The target was the MIP18 family-like domain-containing protein from Spirochaetota.

Target sequence: MASNYTEQELLDMLRTVEDPELGYSIVDLGLVYRAEQQGEWIEVDFTLTSPGCPIGEQIRTDIVLTLREKTGRNTIKASIVWDPMWTPDRASDEVRLDLGYPIW

Starting nanobody, numbered sequentially along the chain: ELQLVESGGGLVQAGGSLTVSCAASGFTFRVLLMGWSRQAPGKERELVAGILVTGFIYYADTVKGRFTISRDNAKNTLYLQMNSLKPEDTAMYYCARVESRGRRGSGAKYYWGQGTQVTVSG

Predicted complex (target, then binder):
């Protein structure tokens, strides 16, 4: 009797996953481009703040483990995507304010 | 505490090049962002370029293709290479740094230098 999760529910679950260099939630940074349930599968498309960032696999693993823990499902697919490229405009107002973008 | 000191400003002819530097000294927390802003007389301060700790680099549209931001972490120094300078680039150039004081929220702290003047004539 599995329930379908809304995008917002999935994003709320993912909010505890952080970019370890910046220390902000990947959701608050705007790094999660898609989070949706497709039948039994939960799919997440996410990006990084820079292509040179070496932590992509760590974040992908954290996404999978977090969703597995919170949903009880093993059918989780997380993919790193680069189109569109991330900019600070995608981050929450609080994160942008903390980083001073675009205020300086 | 942390201090940011800009240098390298001066008078340059239009079409010329100039590099400004920002040296940081004193105790620092975890650096999140380093960048440059500028302010011309009678105008609002505008962001010129920034570099996140992750390596993401941002430029204002008005300088894209002409300016290059870079850093030397060993010297704790930030650079702005300015090429193809125009009179409209005339401004006081300020170095900025954002440091983490915690995981999120009100923990971020901003530091600014006193500025270095760049004047482009002709």
């Amino acid at each position: 009797m599995a329930s379908n999760y809304t995008e917002q529910e999935l994003l709320d679950m993912l909010r505890t996953v952080e970019d370890p260099e910046l220390g902000y939630s990947i959701v608050d940074l705007g790094l999660v481009y898609r989070a949706e349930q497709q039948g039994e599968w939960i799919e997440v498309d996410f990006t990084l703040t820079s292509p040179g960032c070496p932590i992509g696999e760590q974040i992908r693993t954290d996404i999978v483990l977090t969703l597995r823990e919170k949903t009880g499902r093993n059918t989780i697919k997380a993919s790193i995507v680069w189109d569109p490229m991330w900019t600070p405009d995608r981050a929450s107002d609080e994160v942008r304010l903390d980083l001073g973008y675009p205020i300086w | 505490e942390l201090q940011l000191v800009e240098s390298g400003g001066g008078l340059v002819q239009a079409g010329g090049s100039l590099t400004v530097s920002c040296a940081a000294s004193g105790f620092t927390f975890r650096v999140l962002l380093m960048g440059w802003s500028r302010q011309a007389p009678g105008k609002e301060r505008e962001l010129v370029a920034g570099i996140l700790v992750t390596g993401f680099i941002y430029y204002a549209d008005t300088v894209k293709g002409r300016f290059t931001i870079s850093r030397d972490n060993a010297k704790n120094t930030l650079y702005l290479q300015m090429n193809s300078l125009k009179p409209e680039d005339t401004a006081m150039y300020y170095c900025a740094r954002v440091e983490s004081r915690g995981r999120r929220g009100s923990g971020a702290k901003y530091y600014w230098g006193q500025g270095t003047q760049v004047t482009v004539s002709g």

All structures and binding effects described here are computed estimates, and none has been tested by experiment.

The first round introduced T54Y in the binder's CDR2 and A96Y in its CDR3, and the variant came out behind the starting design in the prediction. T54 had rested against target E21, L22 and T49, hydrogen bonding to T49, while A96 had touched target W104. Tyrosine may have been too bulky for either site, but the variant could not be placed reliably.

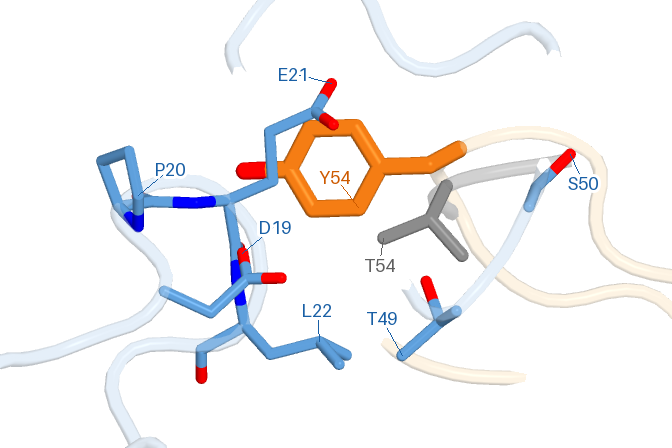
T54Y laid onto the earlier pose, with the old side chain gray, the new one orange and target residues, including E21, L22 and T49, blue. These views use one predicted model apiece and draw its polar contacts as dashes; the text goes by what most predictions agree on, which may be fewer bonds.

Round two paired T54V with F56Y and fell behind in the prediction. Valine resembles threonine in shape but lacks its hydroxyl, so losing the bond to target T49 was a plausible cost. F56 had lain against target W86, T87 and P88; the tyrosine's placement was uncertain.

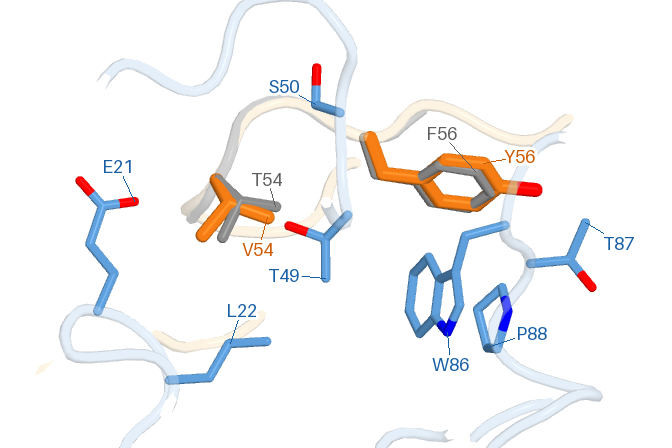
T54V and F56Y near target T49, W86, T87 and P88.

With F56V and R104F, round three came out behind in the prediction. No dependable pose emerged, but the mutations removed both the aromatic ring beside target W86 and the charge that had formed a salt bridge with target E18. Either loss could have mattered.

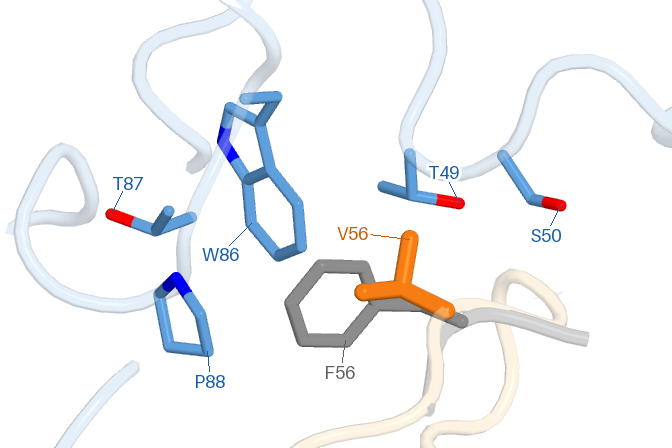
F56V laid onto the earlier pose beside target W86, T87 and P88.

Round four combined F56Y, S106G and Y110K, which came out ahead in the prediction and became the current lead. Y56 kept a ring against target W86 and P88 and also reached T49. Binder Y110 had contacted target D98, L99 and G100 and bonded to the backbone of L97, D98 and G100, whereas K110 retained only the L97 bond. Binder position 106 had no lasting contact before or after. The contacts did not explain the gain.

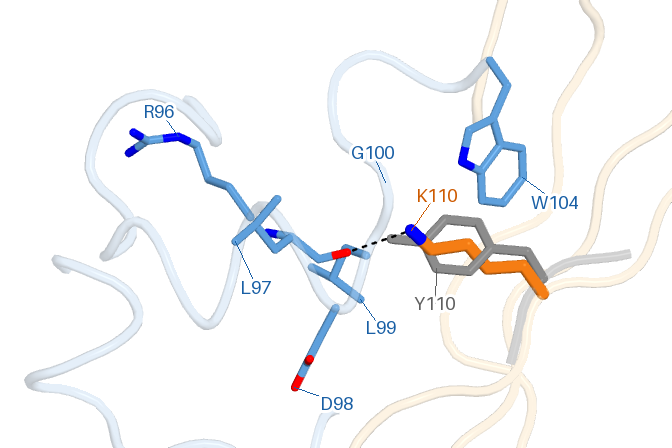
Y110K beside target L97, D98, L99 and G100.

In round five, Y56H and K110L left the variant far behind the current lead in the prediction. Histidine offered a smaller, more polar ring to target W86 and P88, and leucine had no side-chain donor for the backbone of target L97. Without a reliable pose, both explanations remained tentative.

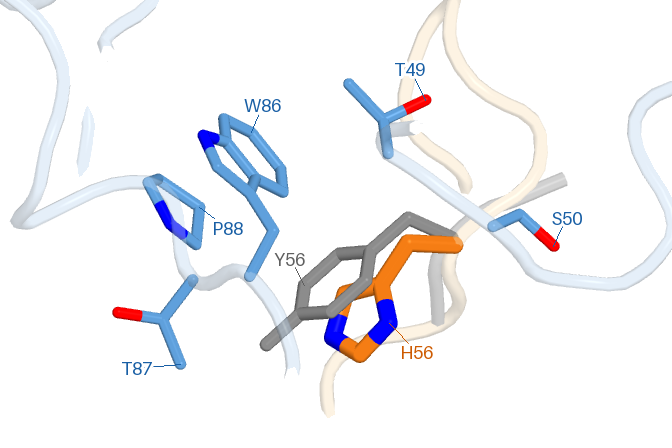
Y56H laid onto the earlier pose near target T49, W86 and P88.

Round six tried A96E and G107H, which came out about level in the prediction and were not kept. Unlike the alanine, E96 made no lasting contact with target W104, while H107 only grazed target D98, as glycine had. New contacts elsewhere, including binder L33 with target Y101, may have offset the losses.

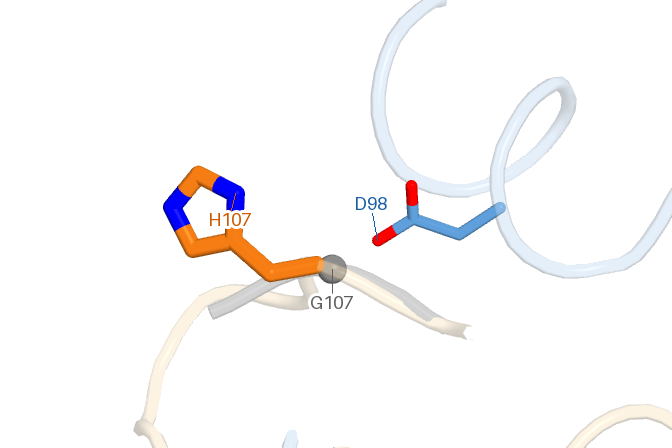
G107H beside target D98.

The prediction put round seven, T54S with R104L, far behind. Serine kept the hydroxyl but gave up a methyl group where threonine had fitted against target E21, L22 and T49. Leucine could not preserve the arginine's salt bridge, which in this lead went to target D28. The modeled complex was too uncertain to show which mattered.

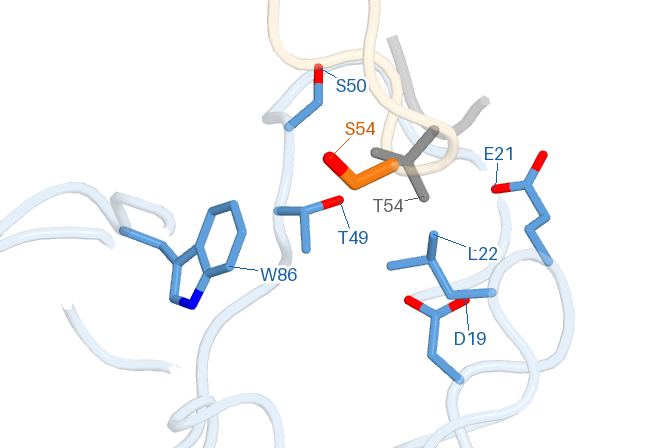
T54S laid onto the earlier pose among target E21, L22 and T49.

Round eight made R30E in CDR1 together with Y56F and came out far behind in the prediction, with no trustworthy pose. R30 had bonded to the backbone of target P20, between the acidic D19 and E21, so a glutamate there may have been repelled. The effect of removing the tyrosine hydroxyl could not be separated from this.

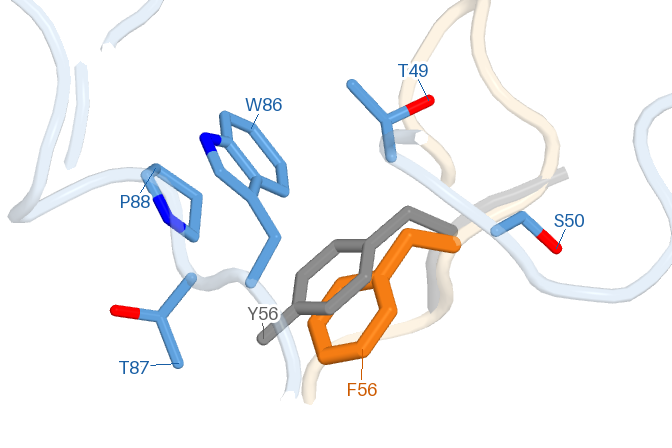
Y56F laid onto the earlier pose beside target T49, W86 and P88.

F29S and G106S, in round nine, came out ahead in the prediction and were carried forward, returning binder position 106 to serine. Neither position touched the target consistently, before or after. Elsewhere, binder R104 regained its salt bridge with target E18, and binder R30 lost its bond to target P20. The benefit was presumably indirect, perhaps through loop shape.

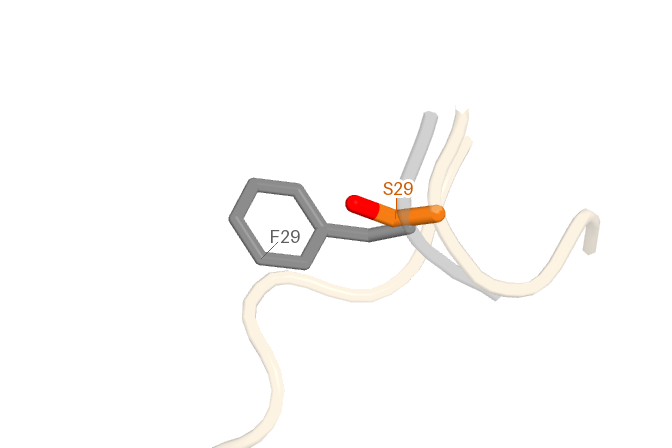
F29S, with no target residue near enough to be drawn.

Round ten brought R30Y, T54S and K110R, and finished behind in the prediction. All three positions kept their hydrogen bonds, to target E21, T49 and L97 respectively. S54, however, no longer pressed against target E21 and L22, suggesting that threonine's methyl group contributed alongside its hydroxyl.

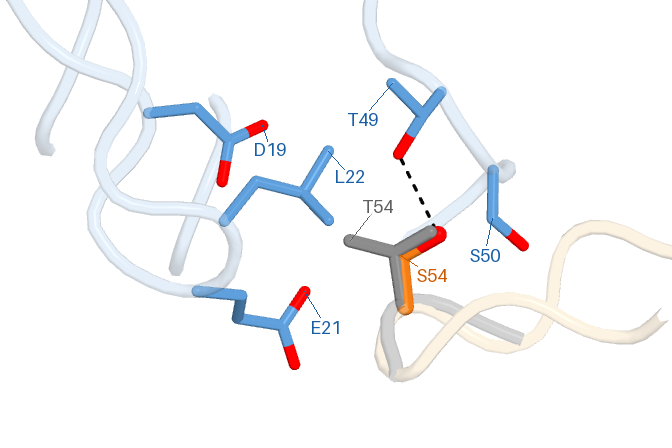
T54S near target E21, L22 and T49.

In round eleven, the CDR3 mutations V98T and A108G moved ahead in the prediction and joined the current lead. T98 preserved valine's contact with target L99, added a hydrogen bond to that residue's backbone and reached target W104. G108 only brushed target D98, while binder L33 gained contacts with target L99 and Y101. Satisfying a backbone polar group without adding bulk plausibly helped, although neither mutation was tested alone.

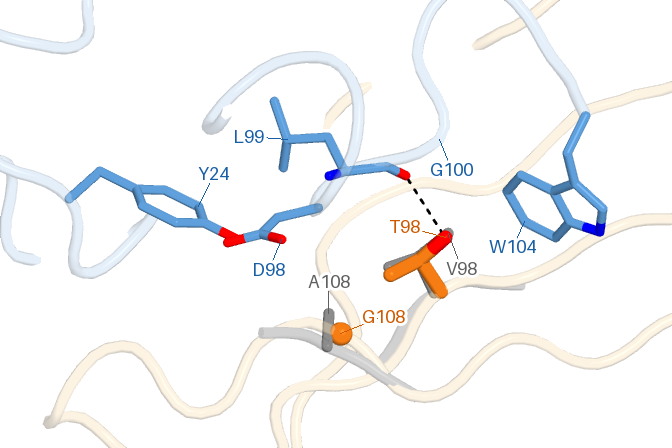
V98T and A108G near target Y24, D98, L99 and W104.

Round twelve tested R30T and L33F, and the pair landed far behind in the prediction. T30 lost the arginine's bond to the backbone of target E21. L33 had nestled among target L99, Y101 and W104, but F33 merely grazed L99, suggesting that a rigid ring fitted this hydrophobic site poorly.

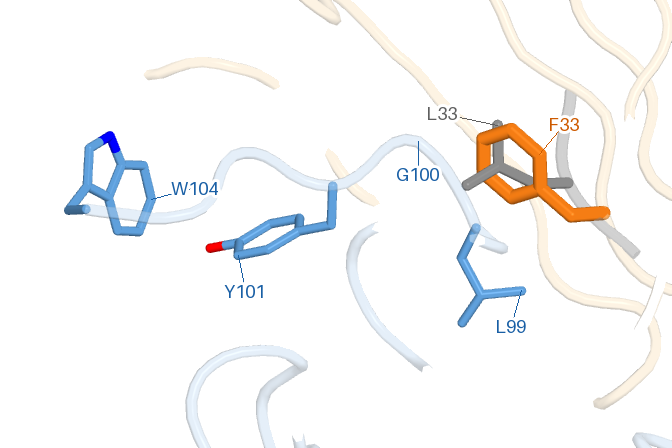
L33F beside target L99, Y101 and W104.

L33Y, Y58D and T98V put round thirteen far behind in the prediction. Y33 touched target Y101 and I103 but lost L99 and W104. Binder Y58 had lain against target Y101 and P102 and bonded to the P102 backbone; D58 offered only a hydrogen bond to Y101. V98 gave up the bond to target L99. The cost may have been shared among all three.

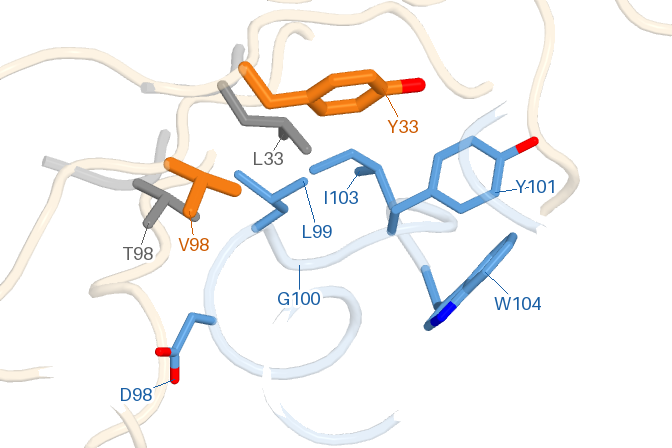
L33Y and T98V among target L99, Y101, I103 and W104.

Round fourteen combined L33Y, V53L and G107T and came out far behind in the prediction. Y33 now met target L99 and G100, missing the aromatic Y101 and W104. L53 kept valine's contact with target E21 but lost L22, and binder position 107 still only skimmed target D98. The larger side chains at 33 and 53 apparently fitted less well.

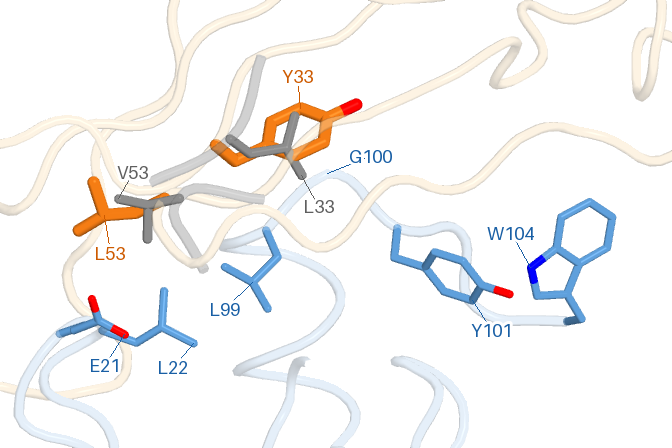
L33Y and V53L near target E21, L22, L99 and G100.

For round fifteen, L33A and Y56F, the prediction placed the variant far behind. F56 matched tyrosine's contacts with target W86, T87 and P88, whereas A33 reached only target W104, and binder Y58 lost its hold on target P102. This pointed toward alanine being too small, without excluding a role for the missing hydroxyl.

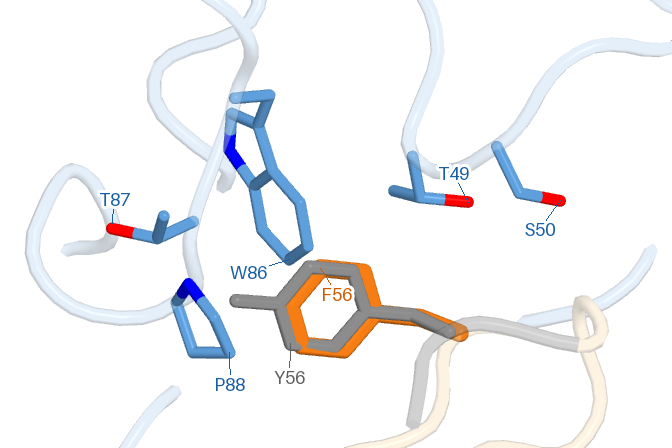
Y56F against target W86, T87 and P88.

Round sixteen changed neighboring residues, L32I and L33Y, and ended behind in the prediction. The binder shifted on the target: I32 met target Y24 instead of spanning L22 and L99, and Y33 again lay against target L99 and G100. The two leucines may have helped set the binder's orientation.

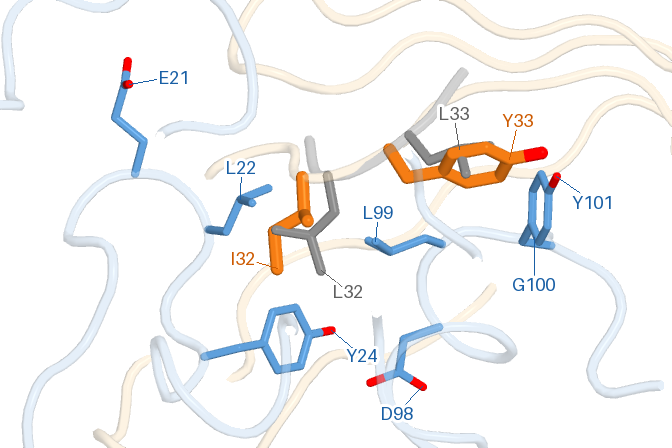
L32I and L33Y near target L22, Y24, L99 and G100.

In round seventeen, L52Y, R97K and G107D came out far behind in the prediction. L52 had leaned on target W86, while binder R97 and G107 had only brushed target W104 and D98, respectively. Tyrosine might have crowded W86, or aspartate repelled D98, but there was no reliable pose to check either idea.

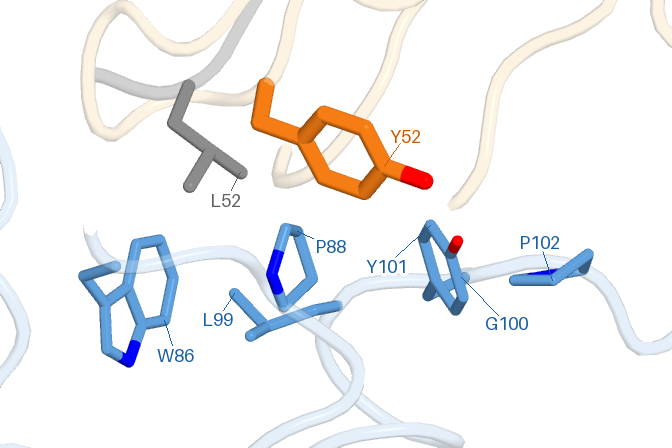
L52Y near target W86, P88, L99 and Y101.

The best design overall was the lead from round eleven, carrying F29S, F56Y, V98T, A108G and Y110K. It came out far ahead of the start in the prediction, with moderate confidence in its modeled interface.

Final sequence: ELQLVESGGGLVQAGGSLTVSCAASGFTSRVLLMGWSRQAPGKERELVAGILVTGYIYYADTVKGRFTISRDNAKNTLYLQMNSLKPEDTAMYYCARTESRGRRGSGGKKYWGQGTQVTVSG

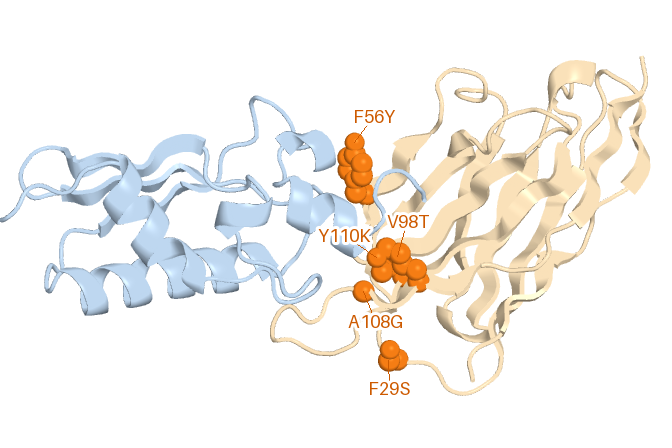
The whole final complex, with the target pale blue, the binder pale orange and side chains that differ from the start as orange spheres.

Because every round changed several residues, the preferences at single positions remained inferences. The predictions favored medium-sized aliphatic side chains in CDR1, with L32 spanning target L22 and L99, and L33 set among target L99, Y101 and W104. In CDR2, they favored compact V53 and T54 against target E21 and L22, with the threonine bonding to target T49. They also favored L52 and an aromatic Y56 beside target W86, and Y58 along target Y101 and P102. Binder S37, L47, A96 and W112 covered the target's last residues, although a variant with glutamate at 96 held level.

Around this packing, the predictions favored side chains able to hydrogen bond to the target backbone: binder R30 to E21, T98 to L99, and K110 to L97 and D98. They went against variants with an aromatic residue or alanine at binder position 33, larger residues at 52 or 53, a smaller side chain at 56 or 58, or any tested replacement of R30, T54 or R104.